An antibody Fv against a phage integrase central domain

The site on this target, a phage integrase central domain-containing protein from Orbaceae, posed a mixed chemical problem. Its largely helical surface set aromatic and aliphatic side chains among acidic and basic ones, so a binder had to cover nonpolar groups while accommodating the charges beside them.

Target sequence: MKQGIDPQVHKAELEQRKQYEIISTFKKVATDWFKVKSSKGLIEITLKGIWNSLELHIFPYIGNSSIFKIKAKDFTKVMEPLRANGKLETIKRLCQRINEIMFML

Starting Fv, heavy chain (HC) and light chain (LC): VH: DVKLVESGGGLVKLGGSLKLSCAASGFTFDEYFMSWVRQTPEKRLELVATISSGGGLTYHPDTMKGRFTISRDNAKNTLYLQMSSLKSEDTALYYCARVEFLFGVGTLYWGQGTTLTVSS VL: DVVMTQTPLSLPVSLGDPASISCRSSQSLVGPDGGLRLHWYLQKPGQSPKLLIYKASNRASGVPDKFSGSGSGTDFTLKISRVEAEDQGVYFCSQRWMRSLTFGGGTKLEIK

Backbone model:
């Protein structure tokens, strides 16, 4: 903090960090996560099922939200339809995937 | 100026509990993911836990599960680590860290640390 | 599960000499954007770690150009062109991948 950093360099770094925060939407980070997941030797049907589940249940609600702005209540709202329909195993799998995506960066 | 100041460390008996705090200032606290990282007496660094900006999600490595809980109070700009069932292996210097996103990767900005000693 | 192996663990160096520290990962650190997810931190005596190099080769703000990083998917090197007393401390490599955050064992650099 006290290393004589040029104030204009520091301001540019802060602005760049904010830009990355804006573009780090849940869907953008999930896309990167899926690339890594795809390289792990899973069969194509399993991979397609994983992505389709995110597209169906998650992306309509938080896909365009910055991972830095998503709150606990947002995840609860995403899961309400599944919980109402008793889809507890689906909720468990989605929660694990959400956690992996949210902490990937 | 960004500051992360940990507190609450000390001497605790085996099986005991302790809650660490980290006071944050000089930045918008609720915009950052935060971590606890510890440094053992052998100088090894280990992730203890990470929490999302809003506090809605946490991650603990398997070796830390069940005994440690990370939390935050964004209104007070404070990060917490609740520790229980303490073991001798938990003796370490505990750092609060802000997760920095530089070109889309998470690096760490470290606080000063607070020492936990677990005695028999 | 990514294991980071640093060598050497102890690095005594004469004042003004160059120094080189190696870090190897148990798996590739090439990210989905092609970037290397390997970082270096310096912990000076009595201080907390501070970011030195990010993404293998990029100096953090305020870091002098005598520090340089290089590497490939599993093998990484940190070089110091001319060691000074203020460069003493423990150097750590670090990776963050799929929630995993692990560190090398550290390299203690001392003026002999």
């Amino acid at each position: 903090m006290k290393q004589g950093i040029d104030p204009q360099v520091h301001k540019a770094e802060l602005e760049q960090r904010k830009q990355y925060e804006i573009i780090s939407t849940f869907k953008k980070v999930a896309t990167d996560w899926f690339k890594v997941k795809s390289s792990k030797g899973l069969i194509e049907i399993t991979l397609k099922g994983i992505w389709n589940s995110l597209e169906l249940h998650i992306f309509p609600y938080i896909g365009n939200s910055s991972i830095f702005k998503i709150k606990a209540k947002d995840f609860t709202k995403v899961m309400e339809p599944l919980r109402a329909n008793g889809k507890l195993e689906t909720i468990k799998r989605l929660c694990q995937r959400i956690n992996e995506i949210m902490f990937m960066l | 100026d960004v500051k992360l100041v940990e507190s609450g460390g000390g001497l605790v008996k085996l099986g005991g509990s302790l809650k660490l705090s980290c006071a944050a200032s000089g930045f918008t606290f609720d915009e950052y993911f935060m971590s606890w990282v510890r440094q053992t007496p052998e100088k090894r660094l280990e992730l203890v836990a990470t929490i999302s900006s809003g506090g809605g999600l946490t991650y603990h490595p398997d070796t830390m599960k069940g005994r440690f809980t990370i939390s935050r109070d964004n209104a007070k700009n404070t990060l917490y680590l609740q520790m229980s069932s303490l073991k001798s292996e938990d003796t370490a210097l505990y750092y609060c860290a802000r997760v920095e996103f530089l070109f889309g990767v998470g690096t760490l900005y470290w606080g000063q640390g607070t020492t936990l000693t677990v005695s028999s | 599960d990514v294991v980071m192996t640093q060598t050497p663990l102890s690095l005594p160096v004469s004042l003004g000499d160059p120094a080189s520290i190696s870090c190897r990962s148990s798996q590739s650190l090439v990210g989905p954007d092609g970037g290397l997810r390997l970082h270096w931190y310096l912990q000076k005596p009595g201080q907390s770690p501070k970011l030195l190099i990010y993404k293998a080769s990029n100096r953090a703000s305020g870091v002098p150009d005598k520090f340089s990083g290089s590497g490939s998917g599993t093998d990484f090197t940190l070089k110091i062109s001319r060691v000074e007393a203020e460069d003493q401390g423990v150097y750590f490599c670090s990776q963050r991948w799929m929630r995993s955050l692990t560190f090398g064992g550290g390299t203690k650099l001392e003026i002999k």

No binder described here was made or assayed; all structures and binding outcomes were computed. Numbering is sequential along each chain, and residues without an HC or LC label belong to the target. Each trial mutated the template, meaning the best design up to that point, and was compared with it.

Trial 1. The binder bearing HC Tyr59 to Glu and LC Ser61 to Glu was predicted to bind far worse than the template. HC Tyr59, in CDR-H2, had packed against Phe103, and LC Ser61, in CDR-L2, had hydrogen-bonded to Glu13. The variant could not be placed reliably on the target. Carboxylates plausibly suited neither an aromatic neighbour nor an acidic one.

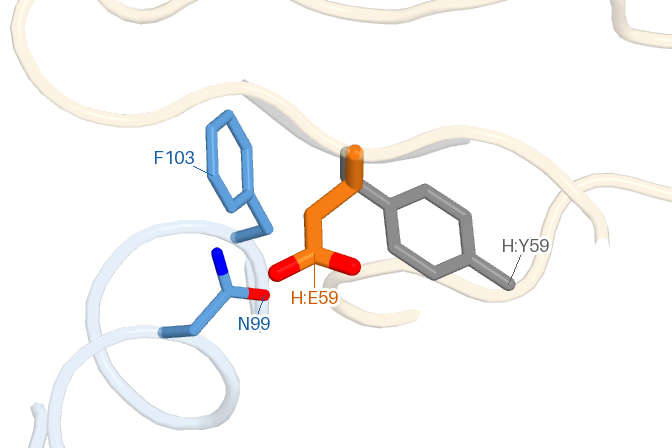
HC Tyr59 to Glu near Asn99 and Phe103, with the variant laid onto the earlier pose, the old side chain gray, the new one orange and target residues blue. Throughout, dashed lines are the polar contacts of just the one model drawn; the text counts only contacts that most of the models share.

Trial 2. With HC Glu31 to Phe and HC Phe103 to Arg, the binder ranked above the template in predicted binding. In CDR-H1, HC Glu31 had formed a salt bridge with Lys69 but lay near the like charge of Glu21. The pose shifted, and the new ring packed against Glu13, Leu14 and Arg17, while HC Thr28 gained hydrogen bonds to His10 and Glu13. In CDR-H3, HC Arg103 gave up its predecessor's packing on Gln16 and Tyr20 and found no steady partner. The new CDR-H1 contacts may have outweighed the losses. Both mutations were carried forward.

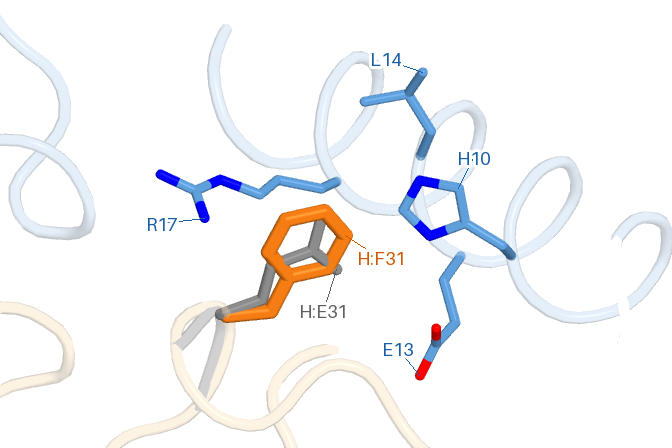
HC Glu31 to Phe beside His10, Glu13, Leu14 and Arg17, with the old binder laid onto the new pose.

Trial 3. As for HC Phe101 to Leu and LC Pro32 to Glu, the binder ended up with weaker predicted binding. The leucine, in CDR-H3, still met Tyr20 and Phe68 but no longer packed on Arg17. In CDR-L1, the glutamate lost the proline's contacts with Val36 and Met104 and, although it touched Lys35, brought a probably unfavorable negative charge close to Asp32.

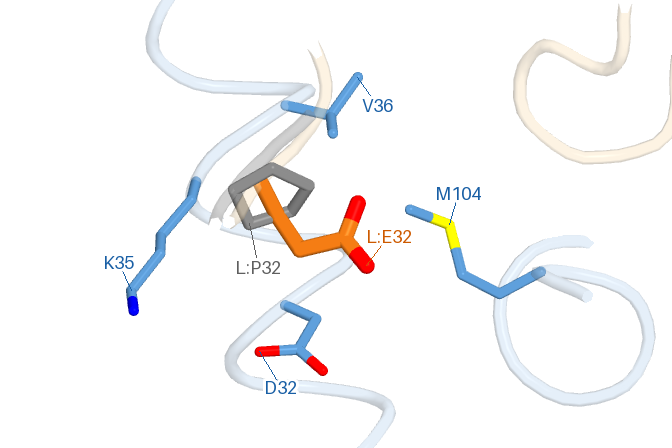
LC Pro32 to Glu among Asp32, Lys35, Val36 and Met104.

Trial 4. Against the template, HC Ser53 to Asn with HC Leu57 to Phe won on predicted binding. Both lay in CDR-H2. The asparagine kept the serine's hydrogen bond to the Phe68 backbone and added packing against that residue. The phenylalanine retained the leucine's contacts with Phe75, Met102 and Phe103 and also reached Ile70, Lys71 and Ala72, apparently covering this mostly nonpolar patch more fully. The pair entered the template.

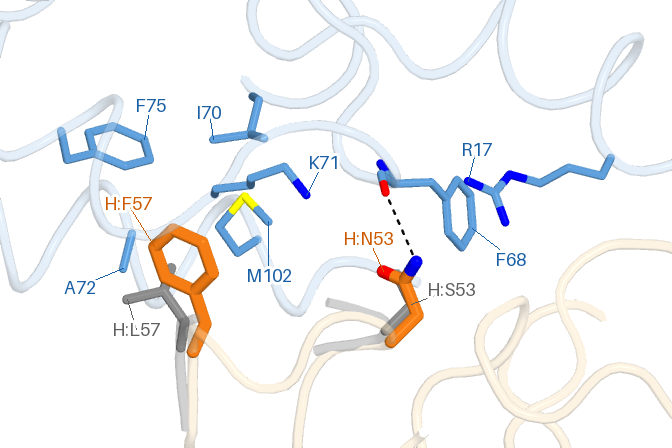
HC Leu57 to Phe and HC Ser53 to Asn, with Phe68, Ile70, Lys71, Ala72, Phe75 and Met102.

Trial 5. The binder bearing HC Tyr32 to Phe and HC Phe101 to Leu was expected to hold the target less well than the template. Removing the hydroxyl of HC Tyr32 removed its hydrogen bond to Glu13. HC Leu101 touched Phe68 and Leu105 but left Arg17 and Tyr20. Both trials of this leucine thus lost the Arg17 contact, suggesting that a ring spanned the site better.

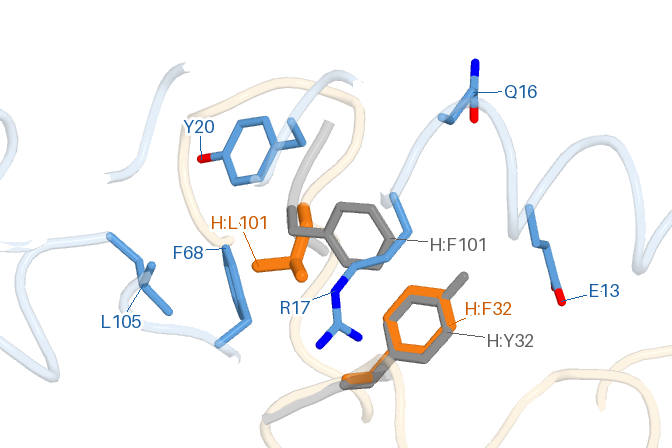
HC Phe101 to Leu and HC Tyr32 to Phe, with Glu13, Arg17, Tyr20, Phe68 and Leu105.

Trial 6. With HC Ile51 to Leu and HC Phe57 to Leu, the binder fell below the template in predicted binding. HC residue 51 only grazed Phe103 in either form. Restoring leucine at HC position 57 surrendered Ile70, Lys71 and Ala72, the likelier cause of the decline.

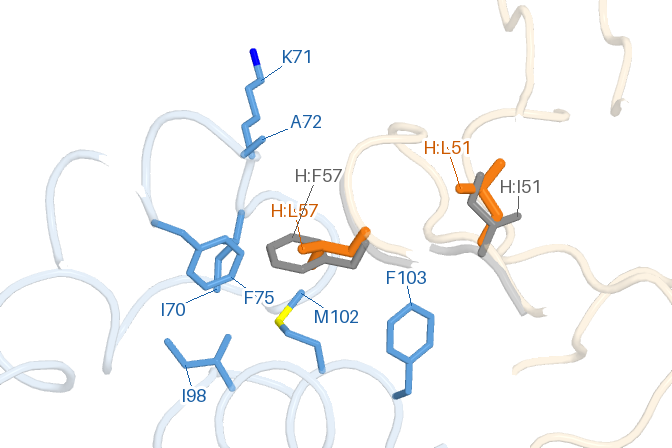
HC Phe57 to Leu and HC Ile51 to Leu, with Ile70, Lys71, Ala72, Phe75, Met102 and Phe103.

Trial 7. As for HC Thr58 to Pro and LC Arg99 to Ser, modelled binding ended up far weaker. LC Arg99, in CDR-L3, had hydrogen-bonded to Asn99, formed a salt bridge with Glu100 and packed against both and Phe103. The short serine merely brushed Phe103. The proline, which has no backbone NH, lost the main-chain hydrogen bond from HC Thr58 to Asn99, so both chains released the same target residue.

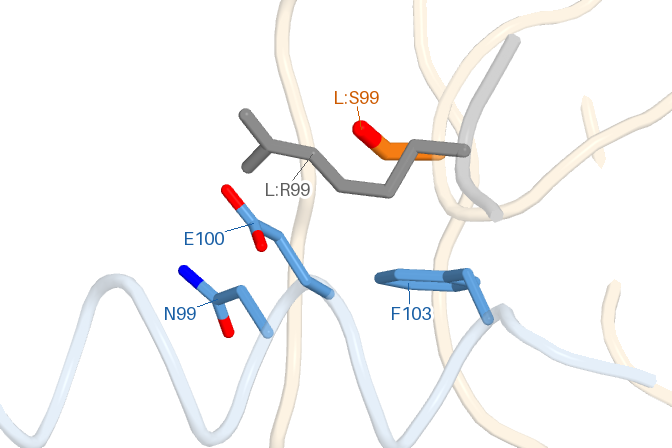
LC Arg99 to Ser beside Asn99, Glu100 and Phe103.

Trial 8. Against the template, HC Phe31 to Leu with LC Arg37 to Tyr lost heavily on predicted binding. The leucine kept Glu13 and Arg17 but missed His10 and Leu14, both of which the ring reached in this template. LC Arg37, in CDR-L1, had hydrogen-bonded to the backbone of Met104 and Leu105, whereas tyrosine made no lasting contact. Either loss could have mattered.

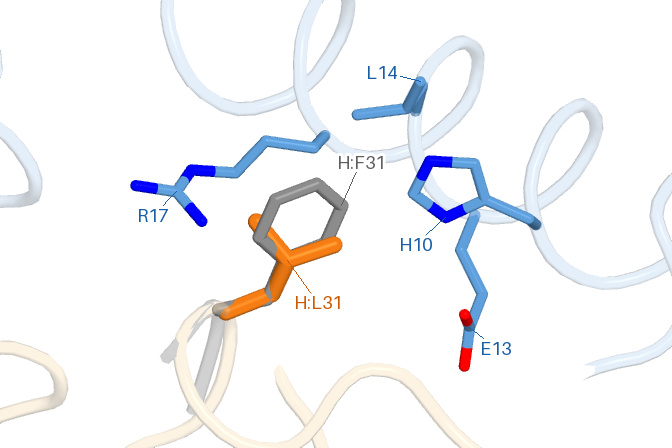
HC Phe31 to Leu against His10, Glu13, Leu14 and Arg17.

Trial 9. The binder bearing HC Phe57 to Ile and LC Arg99 to Leu was predicted to bind much more weakly than the template. No trustworthy pose emerged, so the new contacts were unknown. Isoleucine presumably lacked the ring's reach, and leucine could offer neither a hydrogen bond to Asn99 nor a charge for Glu100.

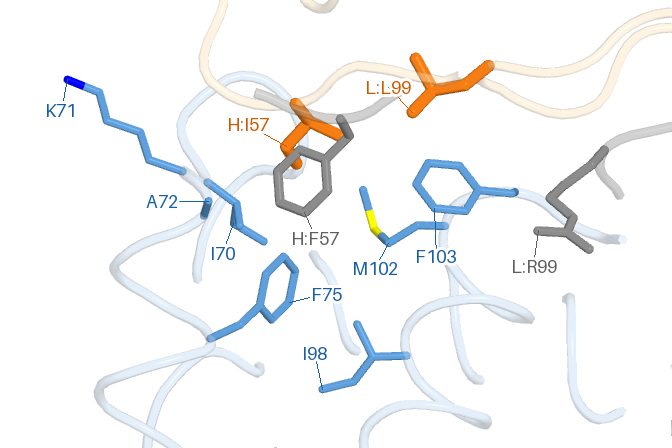
HC Phe57 to Ile and LC Arg99 to Leu, with Ile70, Ala72, Phe75, Met102 and Phe103.

Trial 10. With LC Gln27 to Trp and LC Arg99 to Tyr, the binder ranked far below the template in computed binding. In a shifted pose, the tryptophan packed on Val36, Lys40 and Met104, where the CDR-L1 glutamine had only skimmed Lys40. The tyrosine met Met102 and Phe103 but abandoned Asn99 and Glu100, and HC Phe33 and HC Thr50 came off Phe103. The added aromatic packing apparently did not compensate.

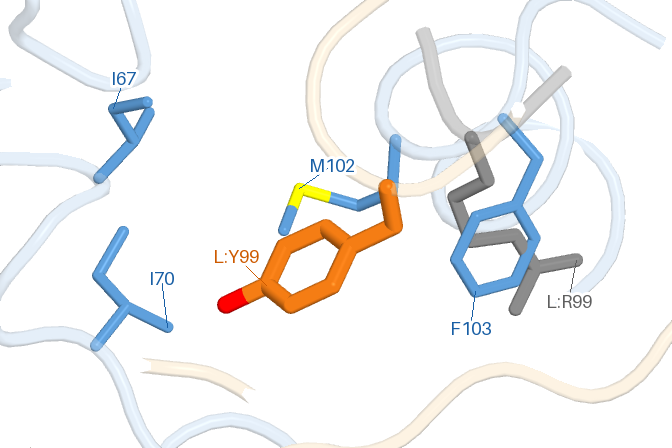
LC Arg99 to Tyr near Met102 and Phe103, with the old binder laid onto the new pose.

Trial 11. As for HC Phe57 to Met and LC Arg99 to Lys, the binder ended up far weaker by prediction. Methionine exchanged Ile70, Lys71 and Ala72 for Ile98 and Asn99. Lysine packed on Glu100 but reproduced neither the salt bridge nor the hydrogen bond to Asn99. Positive charge alone therefore seemed a poor substitute for the guanidinium group, though the methionine may have shared in the loss.

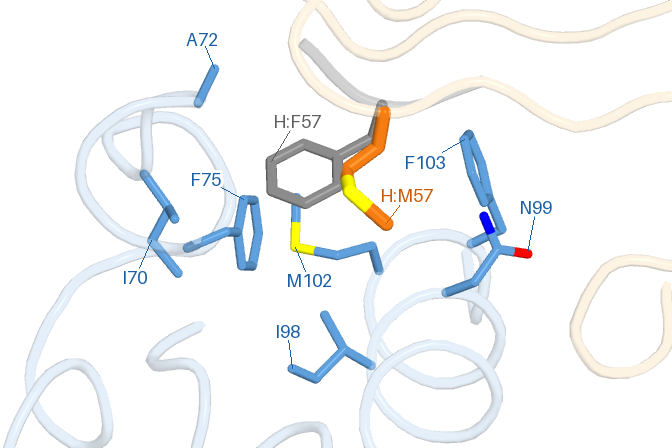
HC Phe57 to Met, with Ile70, Ala72, Phe75, Ile98, Asn99, Met102 and Phe103.

Trial 12. Against the template, HC Phe27 to Leu with HC Asp30 to Leu lost on expected binding. These CDR-H1 residues had lain at the rim, the first grazing Ile5 and Glu13, the second Lys2 and Arg17. Neither leucine held a contact, and packing elsewhere rearranged, with HC Phe101 leaving Arg17 for Leu105. The faint direct contacts did not readily explain the result.

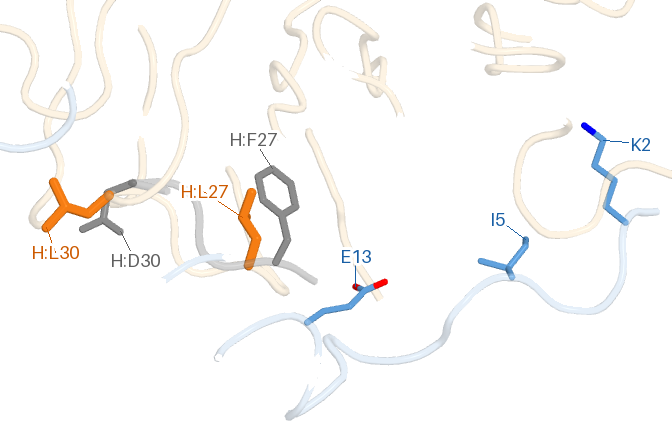
HC Phe27 to Leu and HC Asp30 to Leu near Lys2, Ile5 and Glu13.

Trial 13. The binder bearing HC Asn53 to Gly and LC Arg99 to Tyr was modelled as binding far less well than the template. Glycine lost both the hydrogen bond and the packing at Phe68. Tyrosine lay against Glu100 and Phe103 without the arginine's polar bonds. New CDR-H3 backbone hydrogen bonds to Tyr20 and Leu105 seemingly could not offset these losses.

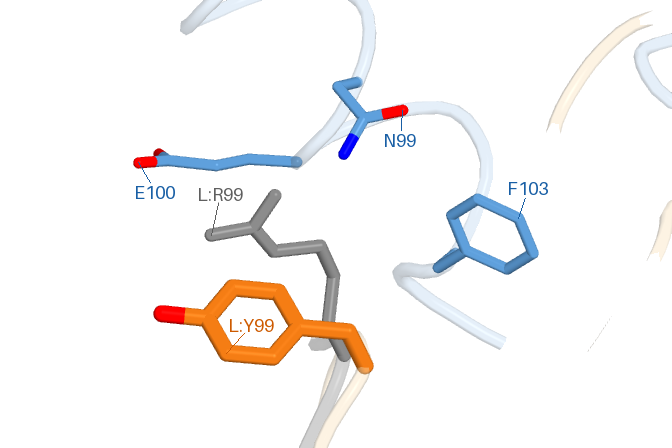
LC Arg99 to Tyr beside Asn99, Glu100 and Phe103.

Trial 14. With HC Ser52 to Pro and HC Val99 to Ile, the binder stood well below the template, a large predicted loss. The proline packed on Met102 and Phe103, where serine had scarcely reached Phe103, and the isoleucine lost a marginal contact with Leu105. Elsewhere, HC Phe57 left Ile70 for Cys95 and Asn99, and HC Thr28 lost its backbone hydrogen bond to Glu13. Proline may have distorted CDR-H2.

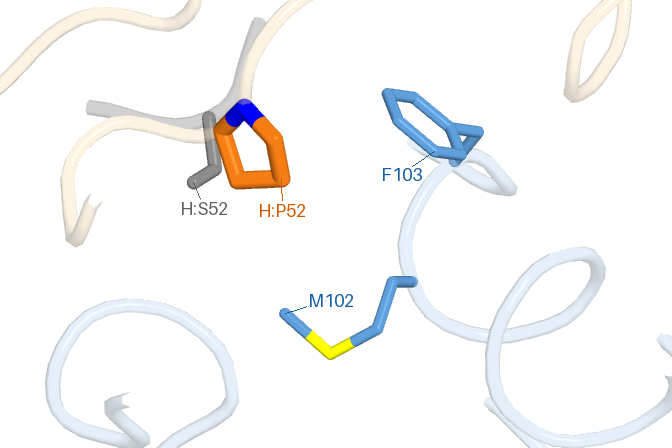
HC Ser52 to Pro against Met102 and Phe103.

Trial 15. As for HC Phe27 to Met and LC Arg99 to Asn, predicted binding ended up weaker. Methionine grazed Ile5 and Glu13 just as phenylalanine had. Asparagine lost Glu100 but preserved the hydrogen bond to Asn99 and the packing on Phe103. That hydrogen bond may explain why the decline was smaller than with the other replacements of LC Arg99, although the accompanying mutations differed.

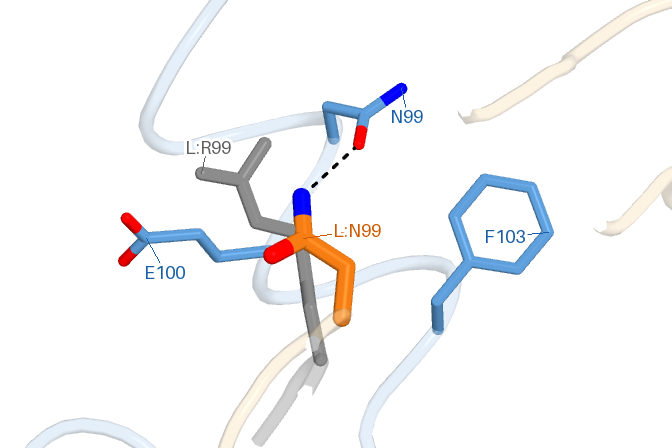
LC Arg99 to Asn beside Asn99, Glu100 and Phe103.

Trial 16. Against the template, HC Phe31 to Tyr with HC Phe33 to Met came off worse in computed binding. Tyrosine kept Glu13, Leu14 and Arg17 but lost His10. Methionine, also in CDR-H1, kept Phe103 and Leu105 but lost Phe68, and LC Arg37 released the Met104 backbone. Each replacement seemed to fit less completely than phenylalanine.

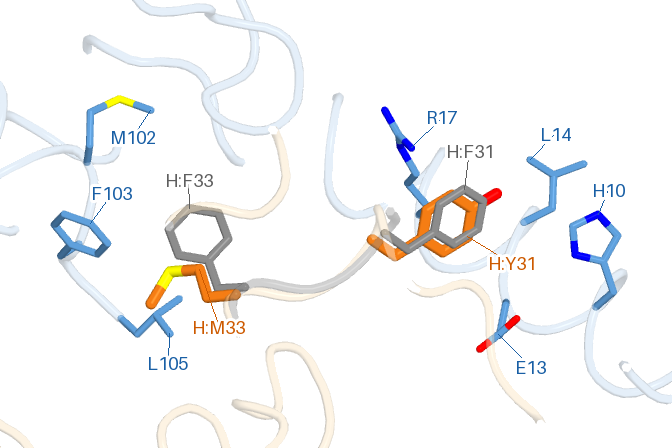
HC Phe31 to Tyr and HC Phe33 to Met, with His10, Glu13, Leu14, Arg17, Phe103 and Leu105.

Trial 17. The binder bearing HC Phe31 to Asp and HC Phe33 to Trp was expected to bind far more poorly than the template. Its pose remained uncertain. Aspartate would have replaced a broad packing surface with a negative charge near Glu13, and tryptophan may have been too bulky for the space beside Phe68, Phe103 and Leu105.

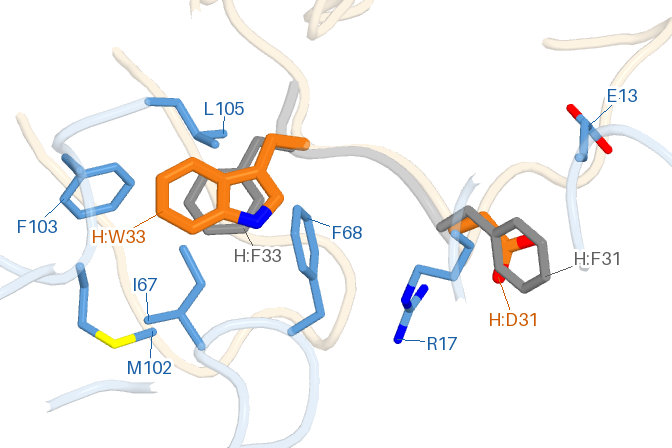
HC Phe31 to Asp and HC Phe33 to Trp, laid onto the earlier pose, with Glu13, Arg17, Phe68, Phe103 and Leu105.

Trial 18. With HC Asn53 to Lys and HC Gly106 to Val, the binder ranked far beneath the template in predicted binding. Lysine preserved both interactions with Phe68, and valine added CDR-H3 packing on Leu105, so the local contacts did not explain the outcome. Farther away, HC Thr28 lost its hydrogen bonds to His10 and Glu13, a possible indirect cost.

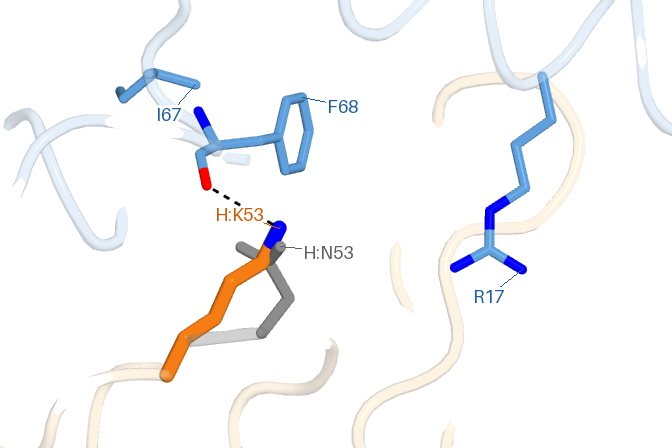
HC Asn53 to Lys near Arg17, Ile67 and Phe68.

The best design overall was that of trial 4, carrying HC Glu31 to Phe, HC Ser53 to Asn, HC Leu57 to Phe and HC Phe103 to Arg. Its interface was modelled with confidence, and it was predicted to bind far better than the starting Fv.

Final sequence: VH: DVKLVESGGGLVKLGGSLKLSCAASGFTFDFYFMSWVRQTPEKRLELVATISNGGGFTYHPDTMKGRFTISRDNAKNTLYLQMSSLKSEDTALYYCARVEFLRGVGTLYWGQGTTLTVSS VL: DVVMTQTPLSLPVSLGDPASISCRSSQSLVGPDGGLRLHWYLQKPGQSPKLLIYKASNRASGVPDKFSGSGSGTDFTLKISRVEAEDQGVYFCSQRWMRSLTFGGGTKLEIK

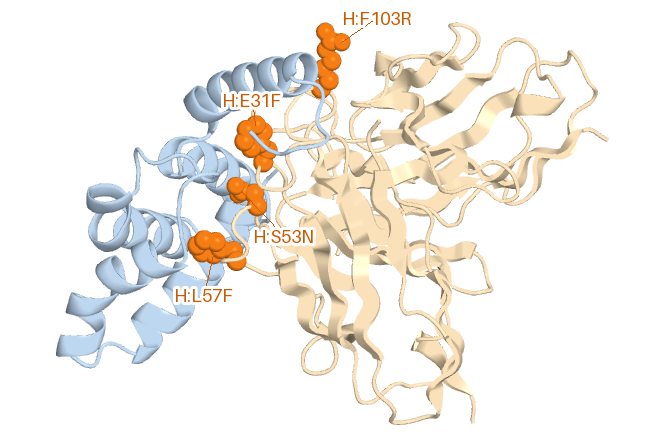
The whole final complex, with the target pale blue, the binder pale orange and side chains that differ from the start as orange spheres.

Because mutations came in pairs, the preferences of single positions remained inferences. The predictions favored phenylalanine at four HC positions: 31 along the helix from His10 to Arg17, 33 against Phe68, Phe103 and Leu105, 57 over the patch from Ile70 to Phe75 and Met102, and 101 across Arg17, Tyr20 and Phe68. HC Tyr59 added packing on Phe103, while nonpolar LC Pro32, LC Trp97 and LC Met98 covered Val36.

Around this packing, the predictions favored well-placed polar groups: LC Arg99 for Asn99 and Glu100, LC Arg37 for the backbone of Met104 and Leu105, HC Asn53 for the Phe68 backbone, HC Thr28 and HC Tyr32 for Glu13, and the HC Thr58 backbone for Asn99. They disfavored carboxylates near Glu13, Asp32 or Phe103, aliphatic substitutes for the rings, prolines at HC positions 52 and 58, and every replacement tried for LC Arg99, lysine included.